Side chains at the interface of a minibinder and a cupin domain

A tryptophan sits on a β-strand of the target, a cupin type-1 domain-containing protein from the Parcubacteria group. It shares the binding site with several other hydrophobic side chains and with an N-terminal strand whose backbone is open to pairing.

The target sequence: MNQKASFFVVRKADIAKTLNTKPTDGKKLLEPLKSIAAAQALPFNVLEDKNVSNDAEVHTHESDLWFCLEGSVLFVCGGEMVAPWYGKKADGTENPNELKAKTIKGRKKTVLKPGDWLWIPAGVPHSHSAKGTARLIIVKIPCVYYAGGAVF

The starting minibinder, 94 residues long: GLSEEEVEEIREEGLRRFREQVERFGSPEKVEQVRRAAERGPPLVGPTPDGRMVFVVLLPQPDDPDPDPLNDLVIFLYDRRKNESTLILIELDR

Predicted complex (target, then binder):
Amino acid sequence: MNQKASFFVVRKADIAKTLNTKPTDGKKLLEPLKSIAAAQALPFNVLEDKNVSNDAEVHTHESDLWFCLEGSVLFVCGGEMVAPWYGKKADGTENPNELKAKTIKGRKKTVLKPGDWLWIPAGVPHSHSAKGTARLIIVKIPCVYYAGGAVF
Amino acid sequence: GLSEEEVEEIREEGLRRFREQVERFGSPEKVEQVRRAAERGPPLVGPTPDGRMVFVVLLPQPDDPDPDPLNDLVIFLYDRRKNESTLILIELDR
């Protein structure tokens, strides 16, 4: 009946600490924001890609909104995953809501530079890679996928 | 999927709720910044397949010469099915 409304502020001091983290090779969500976001159930993080080519992923119950802060990131989006496997939960069991693959066929490529936005709906295969250091905001938007329904 | 008319109705309702929540929790300056950013066409994403609207707005630099430029990020999530909304203000380090 009544609307439930919530309001959160993430302070620039925490963003500054997060962005001042020393870059390291690979893909990671940066601290302290990662812990703050987890504790407050916030749907966003700063992700760093450095000298990495990540496996392709599909999230069946989650849409992703990306915003490039630093560097350049190659995104590969769409198409079909080849020989996919399920991702794992923290306890080592399969996560039915996450698929991974080494390759996507029939894909489109785009490079995100600082200031660029990219929207990836749930169910769309994608991967991202960087030759140097890149940092992005990733907003994960939980959604319910209705197979066979008209409501999306 | 949703028809074009349904998408527009959801967008209009989402924008109305976004403005209401910004006014309740923001200063007049923030309200004006959001209005100006919306006119420039920030990424309006959604509705998602489940009818959720997401607005993400990078607030413009204020015209005020005194403060450092603000480049805040506002994320507004509106879940039409649950009648719930969340507004998140992210203060970027500039």

That tryptophan is the target's W117, and the binder's P43 initially rests against it. The binder's fourth strand pairs with the target from K4 to V10, while its third strand covers the target's P43, F44, I137 and V139. All structures and effects here come from comparing computed models, and none is measured. Each candidate mutates the working design, meaning the best binder so far.

1. What does P47I+P49E do, when the binder's P47, in the first strand, has no steady partner and its loop residue P49 lies against the target's F152? Predicted affinity increases greatly, and this becomes the working design. The pose shifts: I47 forms backbone hydrogen bonds with the target's V144 and Y145, which E49 only grazes, and the binder's L2 and V7 gather around that tyrosine. Proline has no amide hydrogen to donate, so replacing it plausibly permits strand pairing, although neither mutation is tested alone.

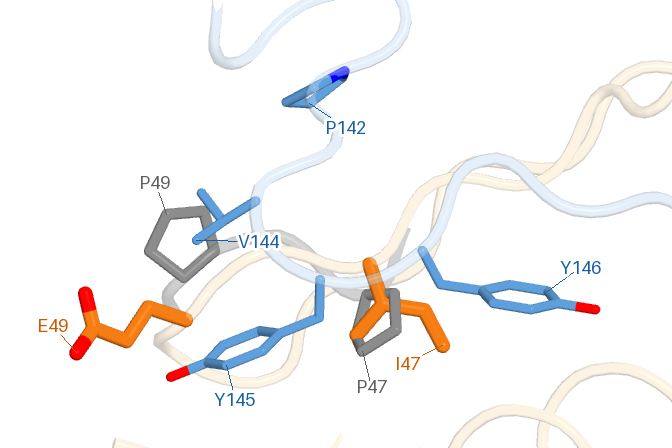
P47I+P49E near the target's V144 and Y145, with the old binder laid onto the new pose, old side chains gray, new ones orange and target residues blue. These views use one predicted model apiece and draw its polar contacts as dashes; a bond that most other predictions lack is treated as absent in the text.

2. The binder's L59 sits in a loop without a lasting target contact, so how does L59P fare? It is expected to enhance affinity and is carried forward. P59 settles against the target's F67; elsewhere, the binder's I90 gains the target's I15 and its L92 leaves the target's I137. The proline ring may stiffen the loop while offering a compact surface to the aromatic side chain.

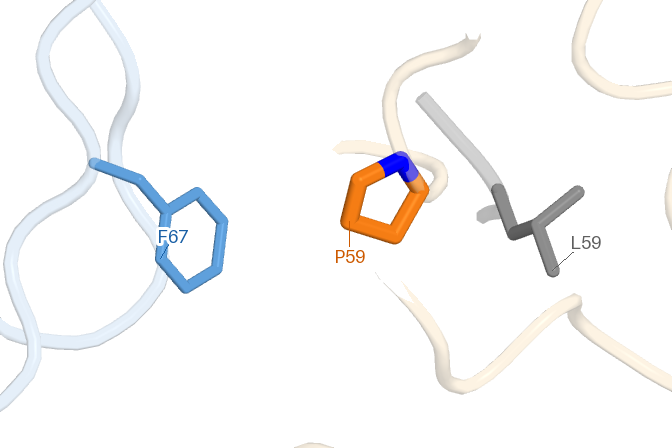
L59P beside the target's F67.

3. What follows from T86S, at a fourth-strand threonine that leans on the target's S6? Predicted affinity is essentially unchanged, and the working design keeps threonine. The new serine hydrogen-bonds to S6, perhaps trading a little packing for a polar contact of similar worth.

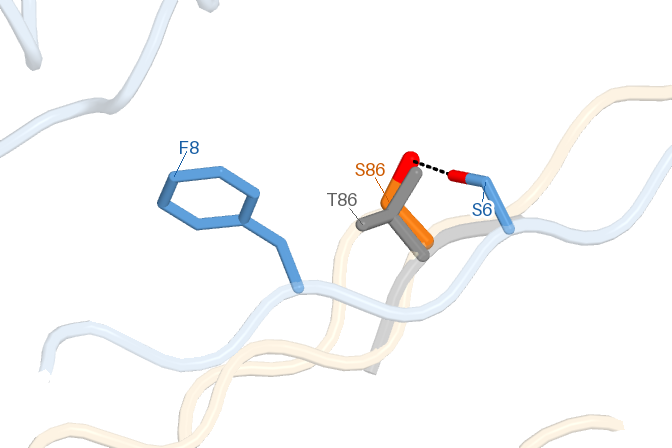
T86S with the target's S6 and F8.

4. In the binder's first helix, R17 lies against the target's Q3; what happens with R17L? Predicted affinity increases, and leucine is adopted. L17 still touches Q3, and new hydrogen bonds join the binder's S85 to that glutamine and its P59 backbone to the target's W117, though some other contacts lapse. Leucine may supply the same packing with less flexibility to give up.

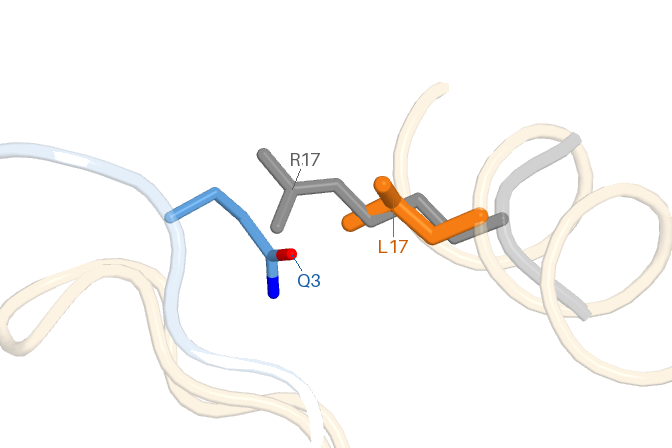
R17L next to the target's Q3.

5. What about F25L+G26L, where the first helix ends, with F25 touching the target's F7 and G26 holding no steady contact? The pair is expected to enhance affinity, and both mutations join the working design. Each leucine meets F7, and the binder's P62 and L89 pick up the target's D116 and V9, respectively. Fuller cover of the aromatic ring is a likely reason, with the credit belonging to the pair.

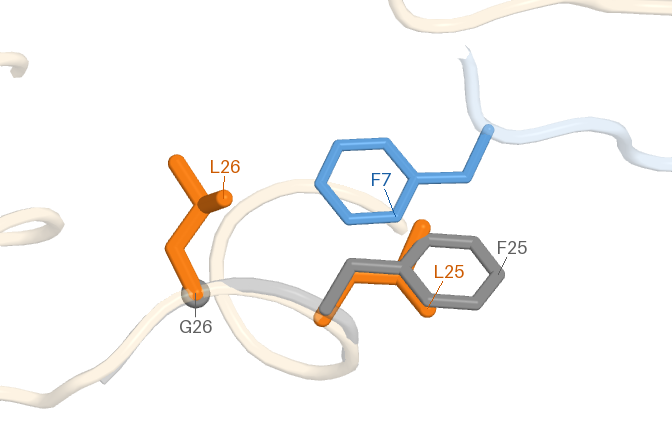
F25L+G26L around the target's F7.

6. The binder's loop residue Q61 rests on the target's W117, so what does Q61S bring? Predicted affinity decreases, and glutamine stays. Serine finds no stable partner, and the neighbouring P59 and P62 lose contacts with the target's F67, W117 and D116. The longer side chain probably helps seat the whole loop.

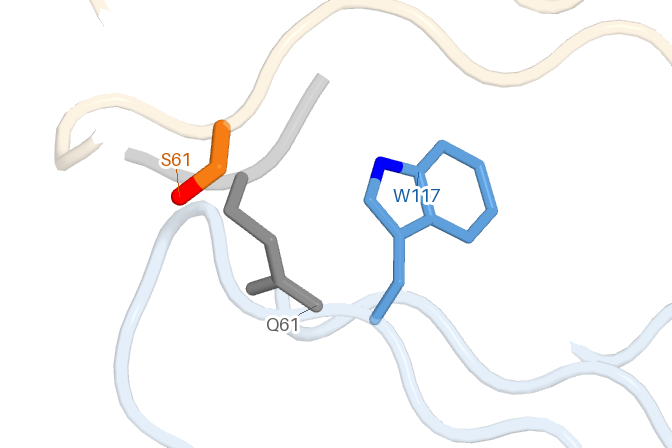
Q61S beside the target's W117.

7. How does the first strand respond to I47W, given that I47 lies against the target's Y145 and pairs with the backbone of its P142, V144 and Y145? Predicted affinity decreases sharply, so isoleucine remains. W47 touches V144 but keeps backbone pairing only with P142, and the binder's L2 lets go of Y145. A β-branched residue suits a strand, whereas the bulky indole seems to disturb this pairing.

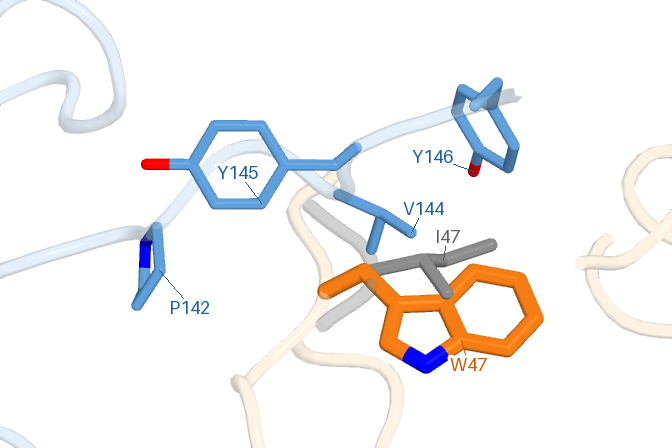
I47W among the target's P142, V144, Y145 and Y146.

8. What comes of A38M, at a second-helix alanine that touches the target's F152? Expected affinity stays about level, and the mutation is not kept. M38 has no steady contact, while the binder's L73 and I88 gain the target's F67 and L42, respectively. Either the contact with the target's tail matters little or these gains offset its loss.

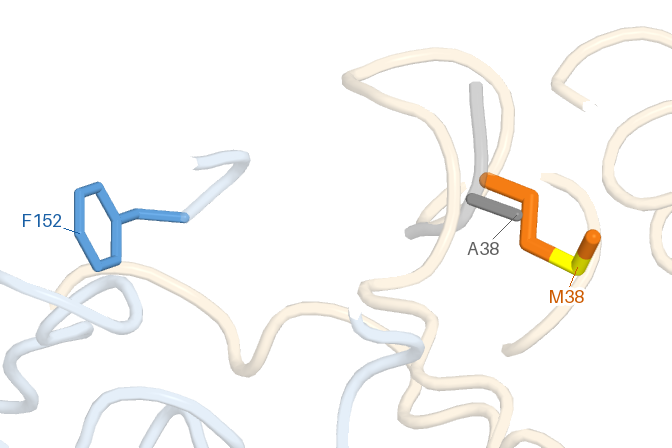
A38M with the target's F152.

9. The binder's loop residue P43 now only brushes the target's G149; where does P43T lead? It is expected to reduce affinity and is set aside. Threonine reaches the target's V151, but the binder's I47 loses part of its backbone pairing and its P59 no longer lies on the target's W117. A new contact on the tail apparently cannot repay those losses.

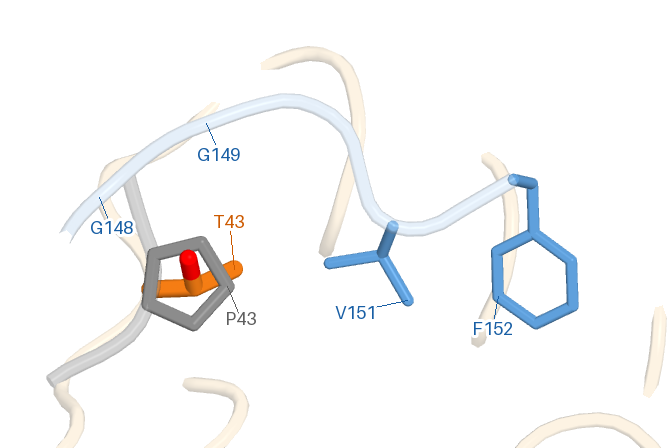
P43T near the target's G148, G149, V151 and F152.

10. What happens in the first helix with R11K+L25F, when R11 skims the target's V151 and L25 sits on its F7? Predicted affinity holds roughly steady, leaving the working design as it is. K11 lies against the target's Y146, and F25 against its A5 and F7. Position 25 appears to accept either hydrophobic residue when L26 is present, though the two mutations could be cancelling each other.

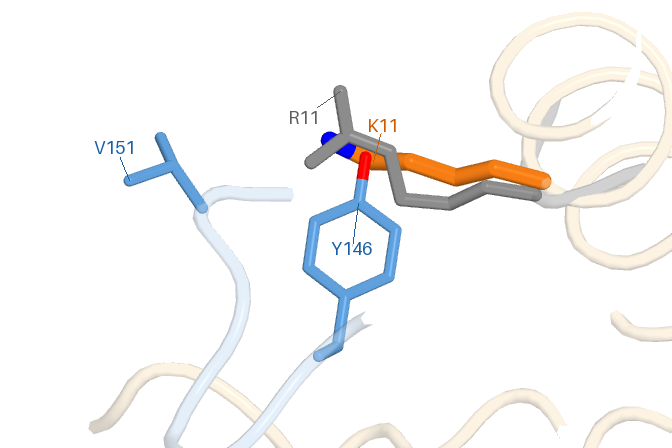
R11K with the target's Y146 and V151.

11. The binder's L17 meets the target's Q3, and its fourth-strand I90 nestles among the target's V10, I15 and F44; what does L17V+I90M do? Predicted affinity decreases, and neither mutation is retained. V17 scarcely reaches Q3, while M90 keeps the old partners and adds the target's I137. The binder's I47 and P59 both lose contacts. Valine may be too short or methionine too flexible, and this candidate cannot separate the two.

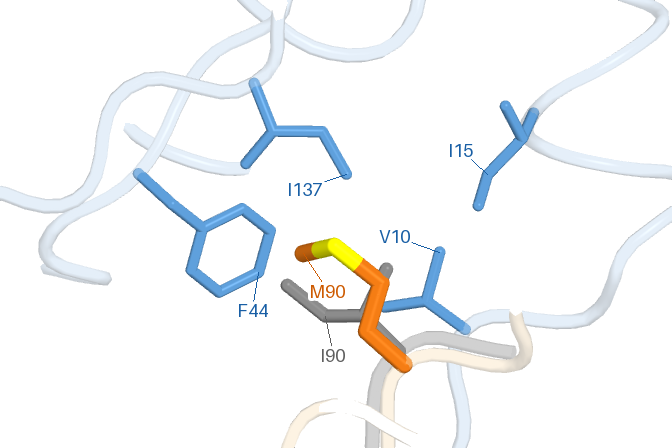
I90M amid the target's V10, I15, F44 and I137.

12. What should we expect of L58D+N83L, when loop residue L58 lies on the target's W117 and fourth-strand N83 engages its N2, Q3 and K4? The combination is expected to reduce affinity and is dropped. D58 hardly meets W117. L83 keeps the backbone pairing with K4 and touches the target's M1, but loses the hydrogen bond to N2. Either a charge beside the indole or the missing side-chain amide could be responsible.

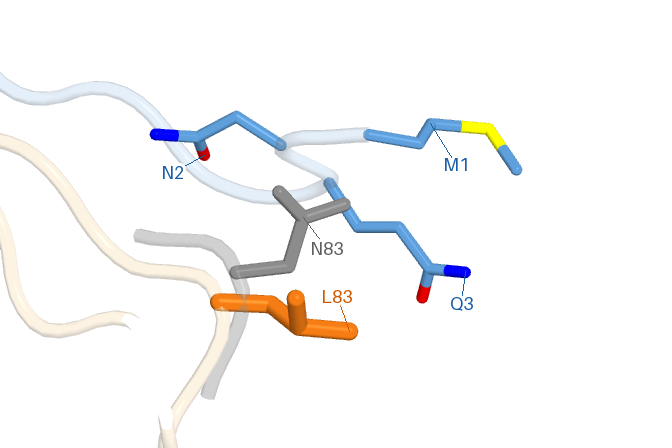
N83L beside the target's M1, N2 and Q3.

13. How does P43V+I88L compare, with the binder's P43 grazing the target's G149 and its fourth-strand I88 resting on the target's F8 and F44? There is no clear change in predicted affinity, so the working design stands. V43 skims the target's Y146 and V151, while L88 keeps both phenylalanines and adds the target's L42. Gains like this may balance the packing lost at the binder's P59 and P62.

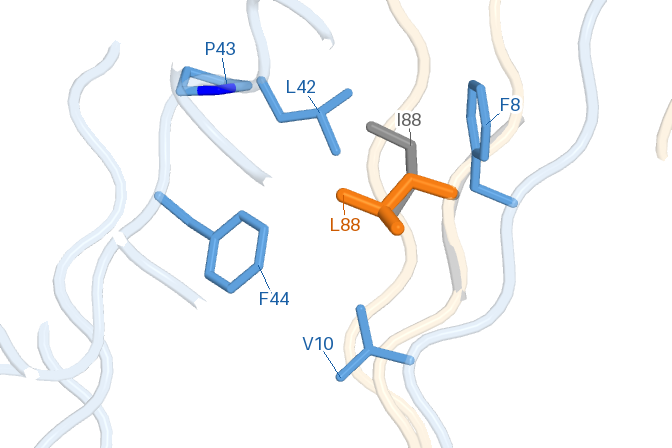
I88L with the target's F8, L42 and F44.

14. What results from Q61F+S85E, where Q61 touches the target's W117, and fourth-strand S85 hydrogen-bonds to its Q3 and pairs with its K4 and S6? Predicted affinity decreases, and both mutations are left behind. F61 makes no lasting contact, and E85 loses those hydrogen bonds, merely brushing the target's A5 and S6. Glutamate may fit the paired strand poorly, and phenylalanine, like serine earlier, does not reproduce glutamine's contact at position 61.

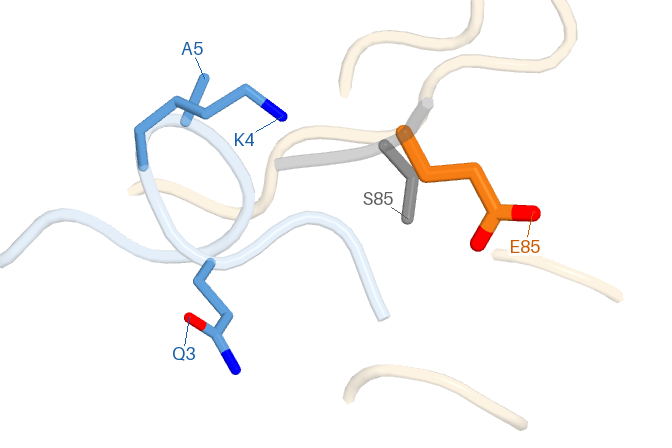
S85E alongside the target's Q3, K4 and A5.

15. In the third strand, the binder's L73 presses on the target's I137; what is the effect of L73E? This mutation is expected to reduce affinity, so leucine is kept. E73 makes only glancing contact with the target's L65, I137 and V139, and the binder's L44 and V54 come away from the target's I141. The likely cost is placing a carboxylate on a nonpolar patch that cannot replace its bound water.

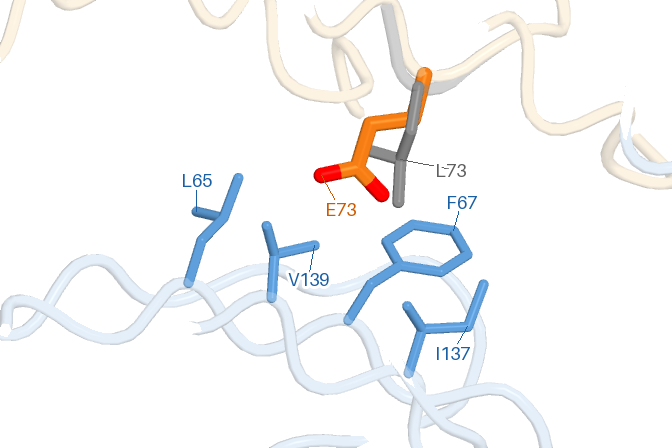
L73E facing the target's L65, F67, I137 and V139.

16. What does L25F+G46E do, given that L25 touches the target's F7 and first-strand G46 lightly meets its I141, P142, C143 and Y146? Predicted affinity decreases steeply, and the pair is discarded. F25 stays on F7, while E46 hydrogen-bonds to the target's S63 and presses on its W119, I141 and C143. The binder's L2, L44 and I47 all lose contacts. Since F25 is tolerated in candidate 10, crowding at position 46 is the likelier cause, though it is not isolated.

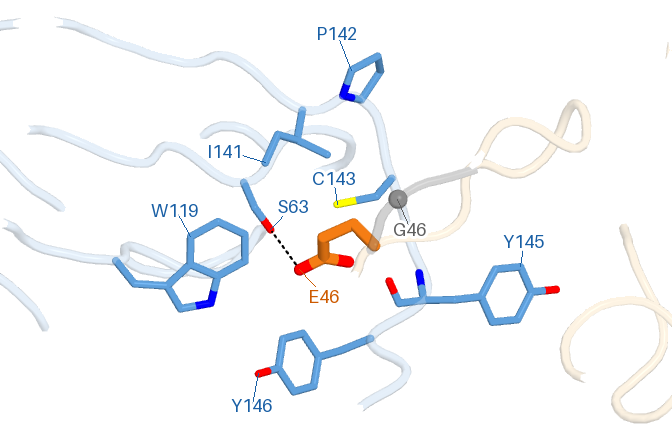
G46E among the target's S63, W119, I141 and C143.

17. The binder's T86 leans on the target's S6, and its loop residue L92 on the target's F67; how does T86L+L92D turn out? It is expected to reduce affinity greatly and is not adopted. L86 touches the target's S6 and F7, while D92 leaves F67 for a salt bridge with the target's K12 and a backbone hydrogen bond to its R11. Contacts made by the binder's L26, I47 and P59 disappear, suggesting that the new interactions come at the price of the wider fit.

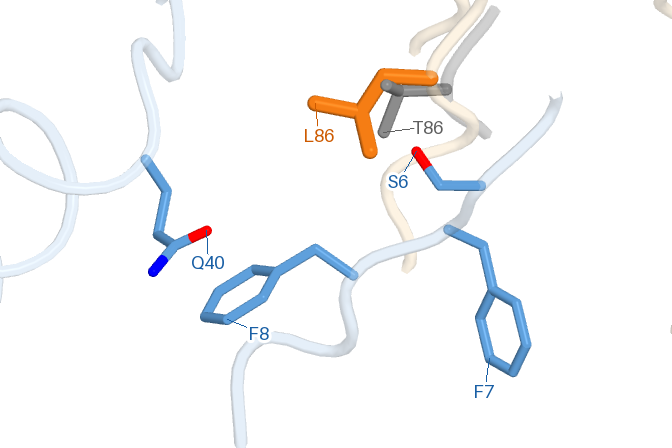
T86L near the target's S6, F7, F8 and Q40.

18. What about G41Q+K82R, at two binder loop positions with no steady hold on the target? Predicted affinity decreases, and the working design is unchanged. Q41 reaches the target's W117, while R82 stays unengaged. The binder's L44 and V54 lose the target's I141, and its I47 loses pairing with the target's P142. Removing glycine may reshape the approach to the first strand, but the contacts do not settle which mutation is responsible.

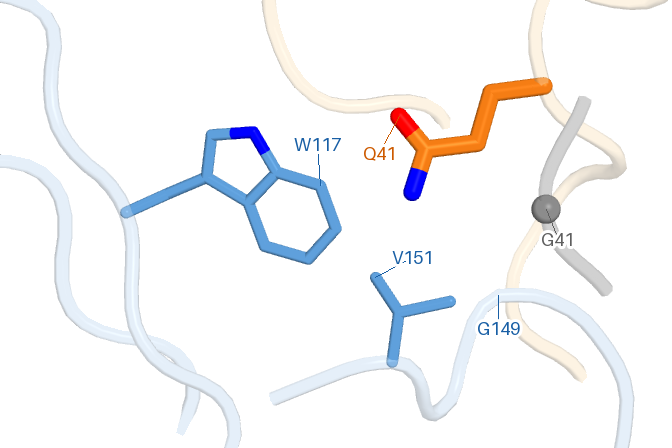
G41Q with the target's W117, G149 and V151.

The best design overall is candidate 5, which carries R17L+F25L+G26L+P47I+P49E+L59P. Its predicted affinity is far above that of the start, and its interface is modelled with confidence.

Its sequence: GLSEEEVEEIREEGLRLFREQVERLLSPEKVEQVRRAAERGPPLVGITEDGRMVFVVLPPQPDDPDPDPLNDLVIFLYDRRKNESTLILIELDR

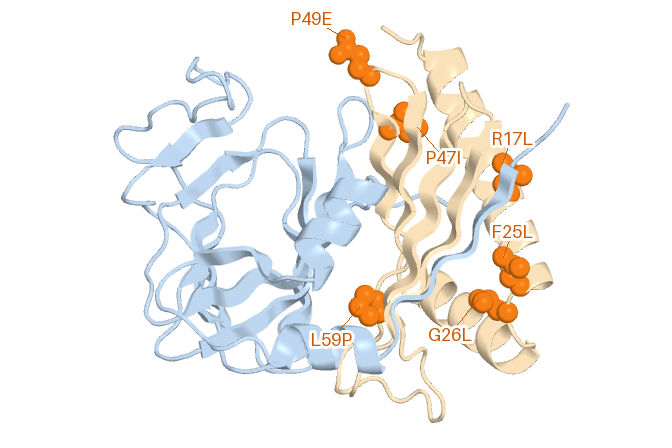
The whole final complex, with the target pale blue, the binder pale orange and side chains that differ from the start as orange spheres.

What, then, does this target want from a binder? The predictions favor backbone pairing along two stretches: binder residues 83 to 91 against the target's K4 to V10, and binder position 47 against its P142, V144 and Y145. Isoleucine suits position 47, with glycine leaving room at 46. Small polar side chains at 83 and 85 add hydrogen bonds near the target's N-terminus.

Around that frame, the predictions favor moderately sized hydrophobic residues: leucine at 17 against the target's Q3, leucines at 25 and 26 over its F7, leucine at 73 on its I137, and aliphatic side chains at 88 and 90 beside its F44. The target's W117 and F67 are best served by a binder loop carrying L58, P59 and Q61, with the binder's L92 also covering F67. The models argue against proline or tryptophan at 47, a large residue at 46, and acidic side chains on the nonpolar patches. Above all, they disfavor gaining a local contact at the expense of the strand pairing or the loop's hold on the tryptophan.